# Designing a nanobody against a ferritin-like diiron domain-containing protein

The target is a ferritin-like diiron domain-containing protein from Cyanobacteriota.

Target sequence: MTATGSERAMSNLEYDLLTALHHKAEAVKAYETYINDAQSMDSQPCVELFQKLREQDKQQAQEIRQHLQEVMQKGKM

Starting nanobody, numbered sequentially along the chain: QVQLQESGGGLVQPGGSLRLSCAASGSLDSNTIMGWYRQAPGKQRELVAAINTGGRAAYADSVKGRFTISRDNAKNTVYLQMNSLKPEDTAVYYCTAISLDSVDLYWGQGTQVTVSS

Predicted complex (target, then binder):
């Protein structure tokens, strides 16, 4: 237990949400590379697959971000 | 557009201390969380500590009580004070920043920390 961080410490939930957000943000960026690679191979099915997966992760990242911001605000109260 | 530069890594004996610094160049928005990941050989990357602009900090359970993260918003710099270091703290430590407005994640190049007798 940290003596100095009780009011300023993020909860385990905040830690988990932040970690999940990092994973999604990183995946969204990686899919940009995968789309380029699929285009280089002239594979339209893989282009469409990676575009779909990227958009899903982008939407999930926004949802995680919203919950993280809400939890951080309530943690102040 | 944001570049992160770590410093302060090195070799230290068990029980010793190190202080890592990471300066951001470029424009960080006011809604940015900065922090540190680490990765030891053969292991998955682990979020070690993170801090928001208001000073709220999160820590991995393995470092609570030994590591302290702090932030100088005027300098866009984050610090990690590492005390009571153990061999299992040996890893490459990566600075990170994530904008909550755009969900853009930035990584530094990493700095090696080695804890060995």
């Amino acid at each position: 237990m940290t003596a100095t961080g009780s009011e300023r410490a993020m909860s385990n939930l905040e830690y988990d949400l932040l970690t999940a957000l990092h994973h999604k943000a990183e995946a969204v960026k990686a899919y940009e590379t995968y789309i380029n690679d699929a285009q280089s191979m002239d594979s339209q099915p893989c282009v469409e697959l990676f575009q779909k997966l990227r958009e899903q992760d982008k939407q999930q990242a926004q949802e995680i971000r919203q919950h993280l911001q809400e939890v951080m605000q309530k943690g102040k109260m | 557009q944001v570049q992160l530069q770590e410093s302060g890594g090195g070799l230290v004996q068990p029980g010793g201390s190190l202080r890592l610094s990471c300066a951001a160049s470029g424009s960080l928005d006011s809604n940015t969380i900065m922090g540190w990941y680490r990765q030891a050989p053969g292991k998955q990357r682990e979020l070690v500590a993170a801090i928001n602009t208001g000073g709220r900090a999160a820590y991995a359970d393995s470092v609570k009580g030994r590591f302290t993260i702090s932030r100088d918003n005027a300098k866009n710099t984050v610090y990690l004070q590492m005390n009571s270091l153990k061999p299992e703290d040996t890893a490459v430590y990566y600075c990170t920043a994530i904008s909550l407005d755009s969900v853009d994640l930035y990584w530094g190049q990493g700095t090696q920390v080695t804890v060995s007798s």

All structures and outcomes here are computed from predicted models of the interface, not measured.

## 1. Gly55Ala

Q: The starting nanobody is our reference, the design to beat. Its Gly55, in CDR2, only grazes the target's Arg8. What does Gly55Ala do?

A: Computed binding stays about the same, and the reference keeps glycine. Alanine brushes the target's Thr4 and Arg8, while the binder's Ile33 gains contact with target Met72. The added methyl group probably lies too far out to matter.

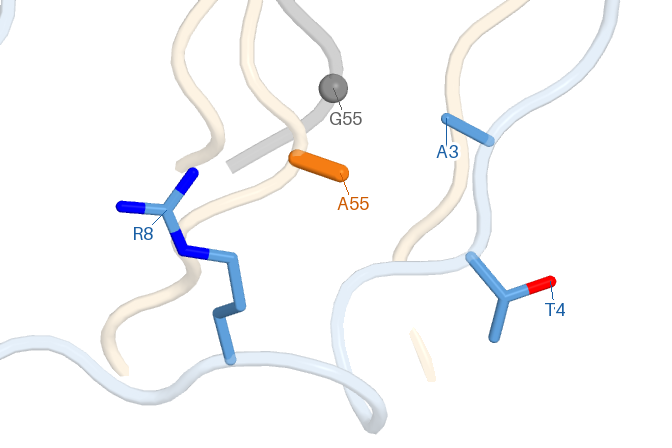
Gly55Ala, with the old residue in gray, the new side chain in orange, and target Ala3, Thr4 and Arg8 in blue. Dashes in these pictures mark polar contacts in a single prediction; a bond that most other predictions lack is treated as absent in the text.

## 2. Leu100Thr

Q: In CDR3, Leu100 rests against the target's Arg65 and hydrogen-bonds to it through its own backbone. How does Leu100Thr fare?

A: It is predicted to weaken binding, and the model cannot place this design with confidence. Threonine is shorter and more polar, so it may be a poorer partner for the hydrocarbon stretch of the arginine side chain.

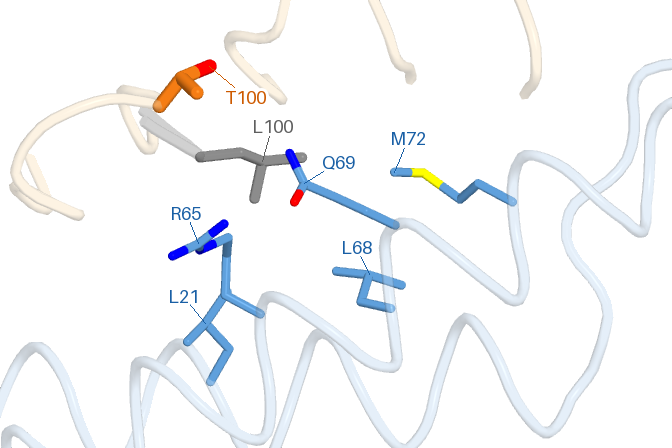
Leu100Thr, laid onto the reference pose, with target Leu21, Arg65, Leu68, Gln69 and Met72.

## 3. Asn31Asp

Q: Asn31, in CDR1, makes only glancing contact with the target's Gln69. What happens when Asn31Asp keeps the shape but adds a negative charge?

A: Computed binding goes down, and no reliable binding geometry emerges. The charge may be unwelcome here, but so faint an original contact does not explain the loss.

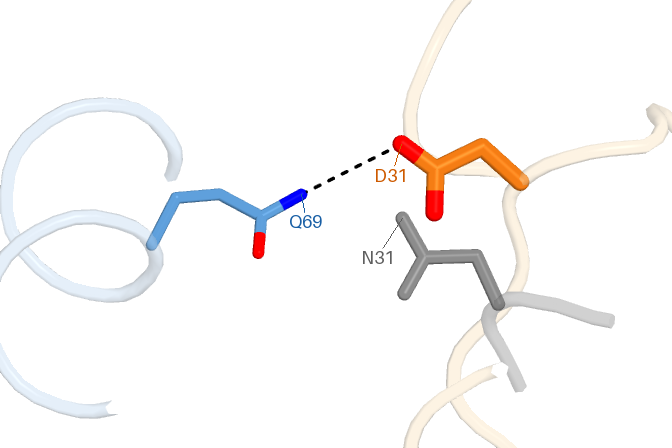
Asn31Asp beside the target's Gln69.

## 4. Ile33Gly

Q: Also in CDR1, Ile33 leans on the target's Leu18. What follows when Ile33Gly removes the side chain?

A: The modelled interface deteriorates, leaving the nanobody's placement uncertain. Glycine has nothing with which to cover the nonpolar leucine, and its flexibility may also loosen the loop.

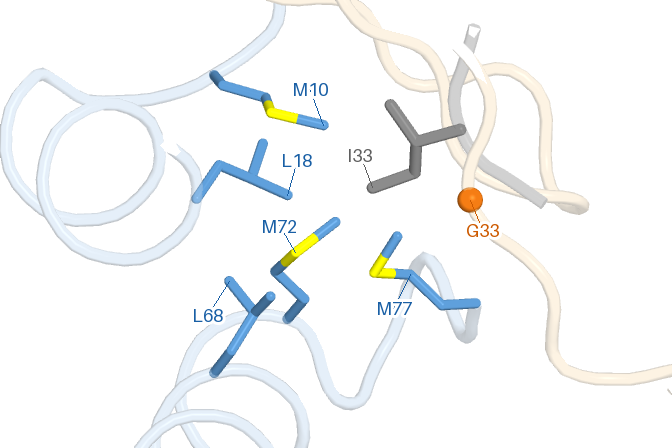
Ile33Gly among target Met10, Leu18, Leu68, Met72 and Met77.

## 5. Arg56Ser

Q: Arg56, in CDR2, forms a salt bridge with the target's Glu14, hydrogen-bonds to the backbone of target Glu7, and lies against target Met10 and Gly75. What is the effect of Arg56Ser?

A: This change is expected to hurt, and the resulting complex is too uncertain to describe. Serine has neither arginine's reach nor its positive charge, so it probably gives up both the salt bridge and the packing.

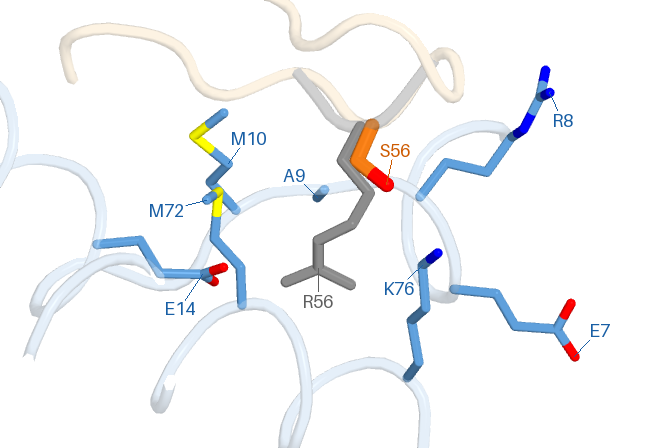
Arg56Ser, superimposed on the reference pose, with target residues including Glu7, Met10 and Glu14.

## 6. Leu105Asn

Q: Leu105, in CDR3, sits against His22, Ala25 and Glu26 on a target helix. Where does Leu105Asn take computed binding?

A: It goes down, with no dependable picture of the new contacts. Asparagine is near leucine in size, but its amide is costly to pull out of water, which may make it a poor cover for this patch.

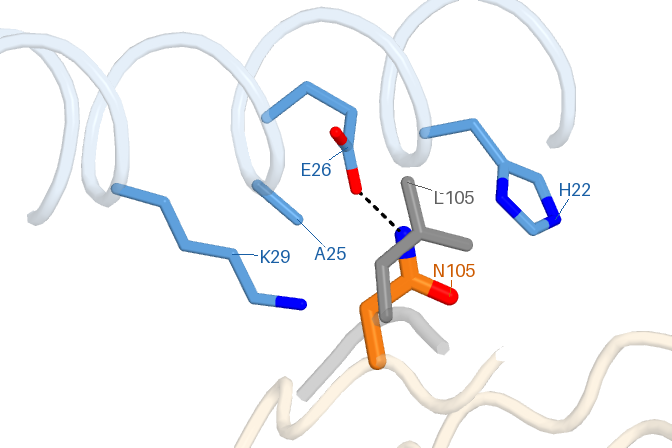
Leu105Asn with target His22, Ala25, Glu26 and Lys29.

## 7. Ile98Leu

Q: Ile98, in CDR3, contacts the target's Leu21 and His22. Ile98Leu moves the branch point of the side chain. What does that do?

A: It is predicted to be harmful, although leucine still meets Leu21 and His22. The contacts alone do not explain this. Perhaps isoleucine's branch next to the backbone fits the space more closely or steadies the local conformation.

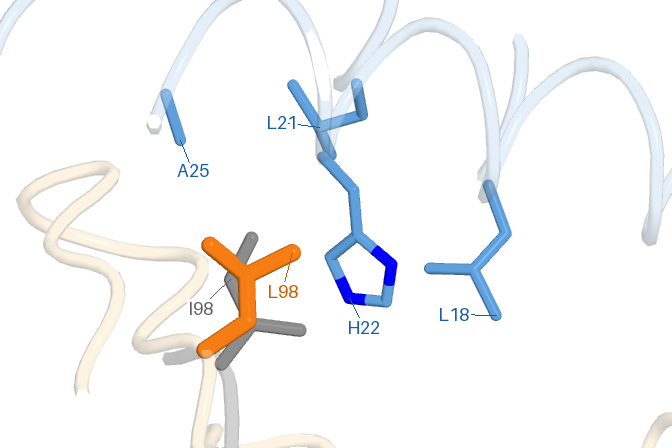
Ile98Leu facing target Leu18, Leu21, His22 and Ala25.

## 8. Leu105Tyr

Q: Return to the binder's Leu105, lying over target His22, Ala25 and Glu26. How does an aromatic ring do there, in Leu105Tyr?

A: The change is predicted to weaken binding, and the model offers no trustworthy arrangement of the partners. A long, rigid ring with a polar tip may fit less well than compact, nonpolar leucine.

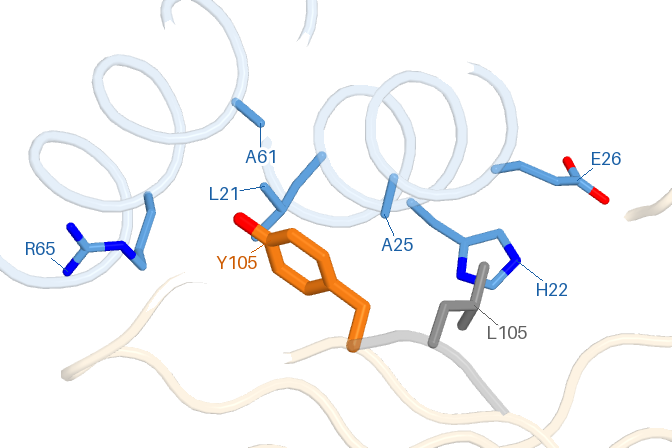
Leu105Tyr with target residues including His22, Ala25, Glu26 and Arg65.

## 9. Leu100Gln

Q: The binder's Leu100 meets target Arg65 through packing and a backbone hydrogen bond. What comes of Leu100Gln, which offers a longer side chain ending in an amide?

A: The modelled interface deteriorates, and how this design docks is unclear. Glutamine has the reach that threonine lacks, so length alone seems insufficient. Leucine's nonpolar, branched end is probably what suits the site.

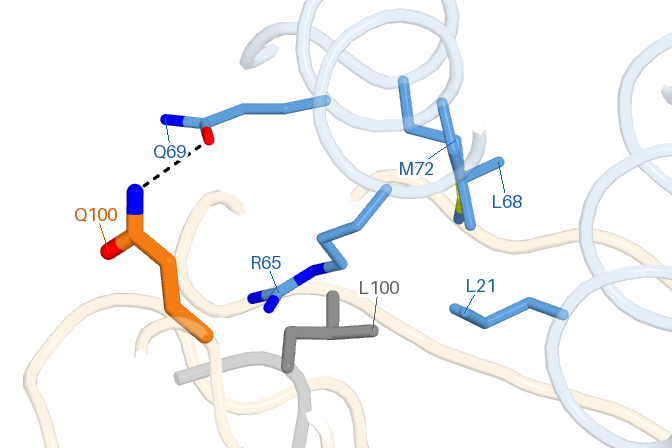
Leu100Gln near target Leu21, Arg65, Leu68, Gln69 and Met72.

## 10. Ile98Tyr

Q: The binder's Ile98 nestles against target Leu21 and His22. What should we expect from Ile98Tyr?

A: Computed binding goes down sharply, and no convincing complex is predicted. Since even leucine does worse than isoleucine here, the position appears sensitive to shape, and a bulky ring probably crowds the target helix.

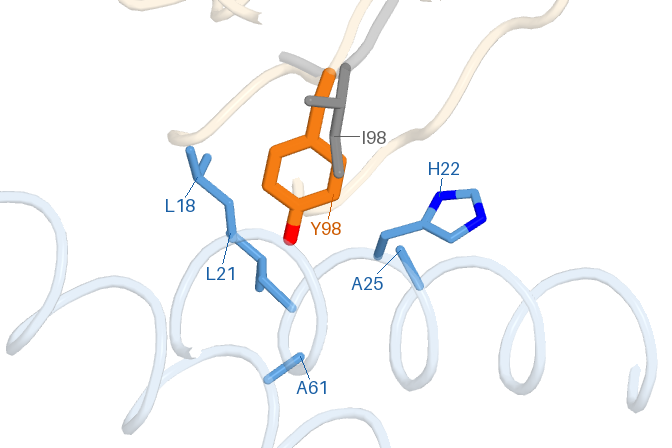
Ile98Tyr with target Leu18, Leu21, His22, Ala25 and Ala61.

## 11. Val103Ile

Q: Val103, in CDR3, touches the target's Leu21 and Arg65. What happens when Val103Ile adds a carbon?

A: The change is predicted to strengthen binding, and this design becomes the reference. Isoleucine keeps valine's partners and also reaches target Ala61 and Gln62. Elsewhere, the binder's Ile33 meets target Met72, and the backbone of binder Asp101 hydrogen-bonds to target Arg65. The extra carbon likely fills spare room while preserving valine's branching.

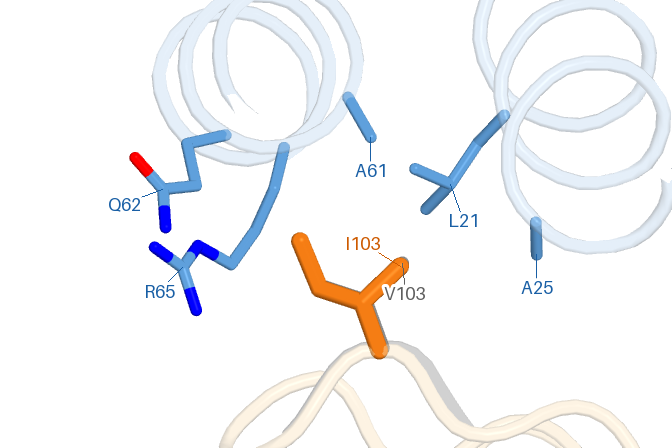
Val103Ile among target Leu21, Ala25, Ala61, Gln62 and Arg65.

## 12. Asn31Thr

Q: With Ile103 now in place, the binder's Asn31 still only skims target Gln69. How does Asn31Thr compare?

A: It is predicted to be harmless but no real help, so it is not kept. Threonine makes no lasting target contact. The binder's Leu100 picks up target Leu68, while its Ile33 loses target Met72. Asparagine itself thus seems dispensable, which suggests that aspartate's problem is its charge.

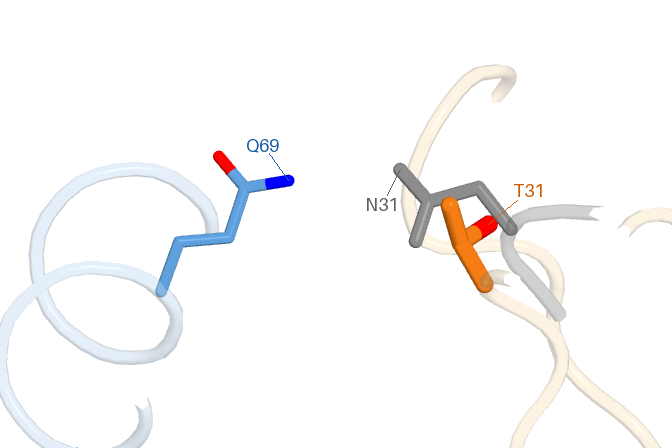
Asn31Thr shown with the target's Gln69.

## 13. Ile103Tyr

Q: The binder's Ile103 spans target Leu21, Ala61, Gln62 and Arg65. What does a further increase in size, Ile103Tyr, bring?

A: The modelled interface deteriorates badly, and the nanobody can no longer be positioned reliably. A space that accepts one more carbon than valine probably cannot hold a whole phenol ring. Isoleucine stays.

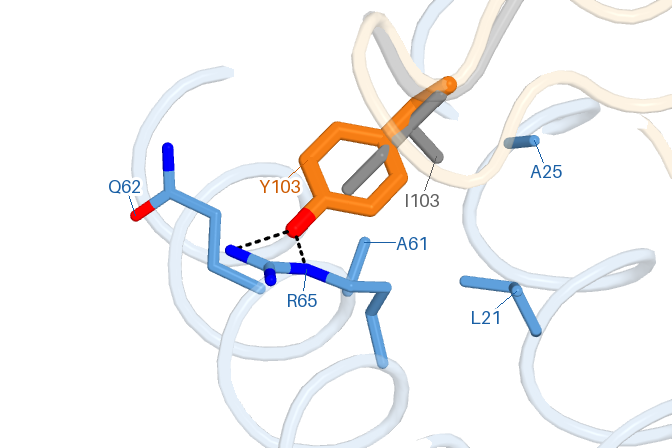
Ile103Tyr with target Leu21, Ala25, Ala61, Gln62 and Arg65.

## 14. Leu100Tyr

Q: The binder's Leu100 lies along target Arg65, to which its backbone is hydrogen-bonded. How does Leu100Tyr turn out?

A: It is expected to hurt a great deal, and its contacts cannot be read with confidence. Aromatic rings often stack on arginine, but that takes suitable room and orientation, which may be missing here. Threonine, glutamine and tyrosine together point to a preference for a medium-sized aliphatic side chain.

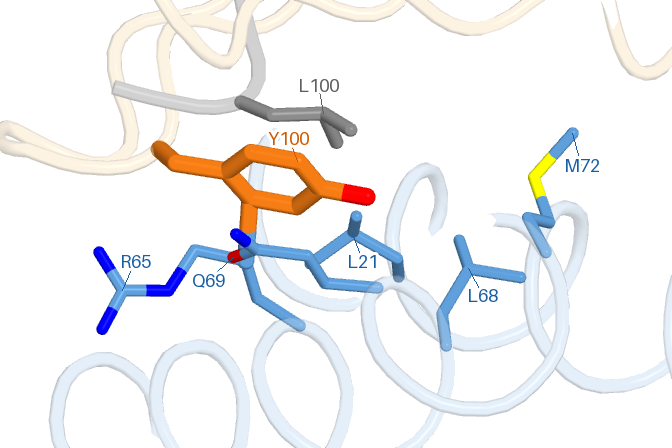
Leu100Tyr alongside target Leu21, Arg65, Leu68, Gln69 and Met72.

## 15. Gly55Ser

Q: Back in CDR2, Gly55 lightly brushes the target's Arg8. What does a small polar side chain do, in Gly55Ser?

A: Computed binding is essentially unchanged, and glycine remains. Serine brushes Arg8 just as lightly. Next door, the binder's Arg56 loses its hydrogen bonds to the target backbone at Glu7 and Ala9, which suggests that those bonds contribute little.

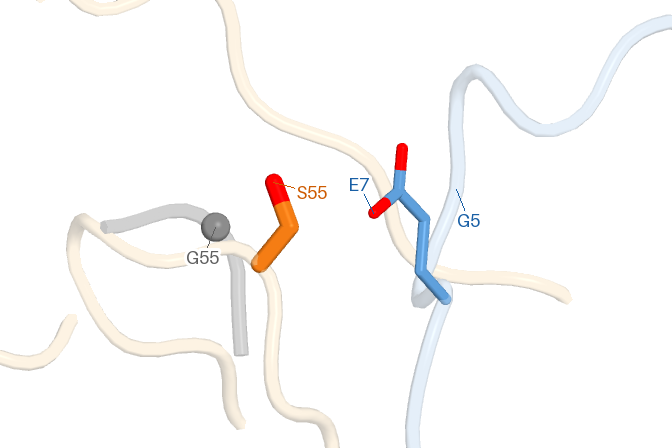
Gly55Ser with the target's Gly5 and Glu7.

## 16. Leu105His

Q: The binder's Leu105 covers target His22, Ala25 and Glu26. What results from Leu105His, which brings a small ring able to form hydrogen bonds?

A: It is predicted to weaken binding greatly, and the model settles on no clear binding mode. Asparagine, tyrosine and histidine all put flat groups with polar atoms here, so the patch probably favors leucine's aliphatic shape. The contacts do not reveal why histidine costs so much.

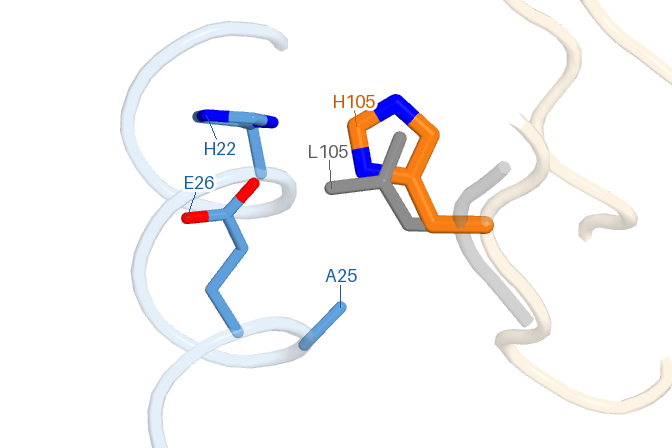
Leu105His opposite target His22, Ala25 and Glu26.

## 17. Ala58Ile

Q: In the reference, Ala58 of CDR2 touches the target's Met10. What does the larger, branched side chain of Ala58Ile do?

A: The modelled interface improves, and this design, carrying Ile58 and Ile103, is the new reference. In place of Met10, isoleucine contacts target Glu14, Tyr15 and Leu18. The binder's Leu100 gains target Gln69, while its Arg56 loses contact with target Met10 and hydrogen bonds to the backbone of target Glu7 and Ala9. Covering a largely nonpolar helix surface probably outweighs those losses.

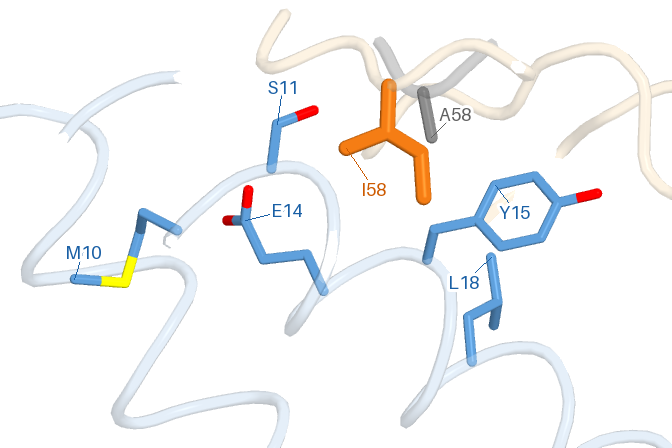
Ala58Ile among target Met10, Ser11, Glu14, Tyr15 and Leu18.

## 18. Ser102Thr

Q: Ser102 lies between interface residues in CDR3 but has no consistent target contact itself. What is the effect of Ser102Thr?

A: Computed binding holds about level, so the reference stands. Threonine finds no regular partner either, and its extra methyl group presumably stays clear of the interface.

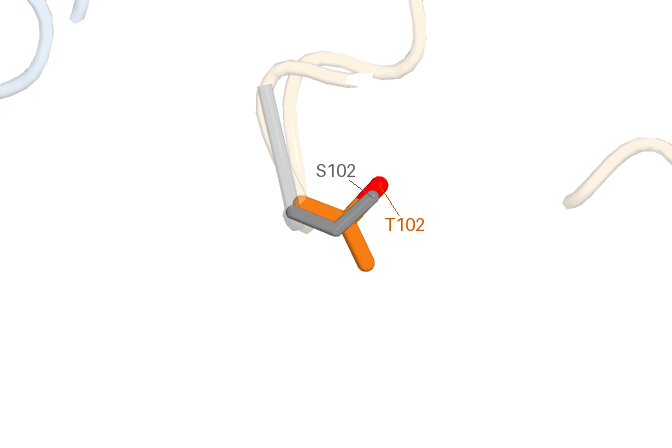
Ser102Thr, with no target residue near enough to be drawn.

## 19. Ala57Thr

Q: Ala57, in CDR2, forms backbone hydrogen bonds with target Arg8 and Met10 in the starting design, but has no persistent target contact in the reference. How does Ala57Thr fare?

A: It is predicted to be about neutral and is not carried forward. Threonine also fails to engage the target steadily. The binder's Arg56 trades packing against target Gly75 for a hydrogen bond to the backbone of target Met72, suggesting that this edge can rearrange at little cost.

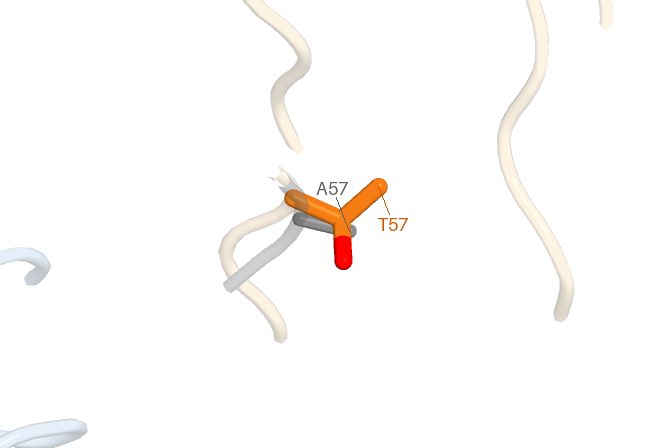
Ala57Thr, with no target residue close enough to appear.

## What this target wants from a binder

The best design combines Val103Ile and Ala58Ile. Its computed binding is far better than that of the starting nanobody, though the interface is predicted with only moderate confidence.

Final sequence: QVQLQESGGGLVQPGGSLRLSCAASGSLDSNTIMGWYRQAPGKQRELVAAINTGGRAIYADSVKGRFTISRDNAKNTVYLQMNSLKPEDTAVYYCTAISLDSIDLYWGQGTQVTVSS

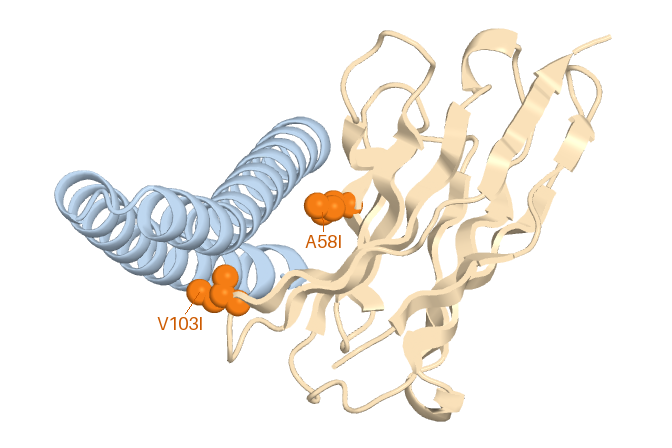
The whole final complex, with the target in pale blue, the binder in pale orange, and the side chains from Ala58Ile and Val103Ile as orange spheres.

The predictions favor branched aliphatic side chains fitted closely to the target's helices. In CDR3, that means Ile98 against target Leu21 and His22, Leu100 against Arg65 and Gln69, Ile103 reaching from Leu21 to Ala61, Gln62 and Arg65, and Leu105 over His22, Ala25 and Glu26. In the other loops, Ile33 covers target Leu18 and Met72, and Ile58 covers target Glu14, Tyr15 and Leu18.

Polar contacts accompany this packing. Binder position 56 favors long, positive arginine over serine, probably for its salt bridge to target Glu14, and the backbones of binder Leu100 and Asp101 hydrogen-bond to target Arg65. The framework also takes part, though no change tests it: its Tyr37 bonds to target His22, its Arg45 and Trp107 engage target Glu26, and its Leu47 and Ala60 lie against target Tyr15.

The predictions disfavor tyrosine at binder positions 98, 100, 103 and 105, polar replacements for Leu100 or Leu105, removal of the Ile33 side chain, aspartate at 31, and even leucine at 98. Small, uncharged changes at 31, 55, 57 and 102 make little difference. The computed gains come from enlarging a small nonpolar residue that already touches the target while keeping it aliphatic.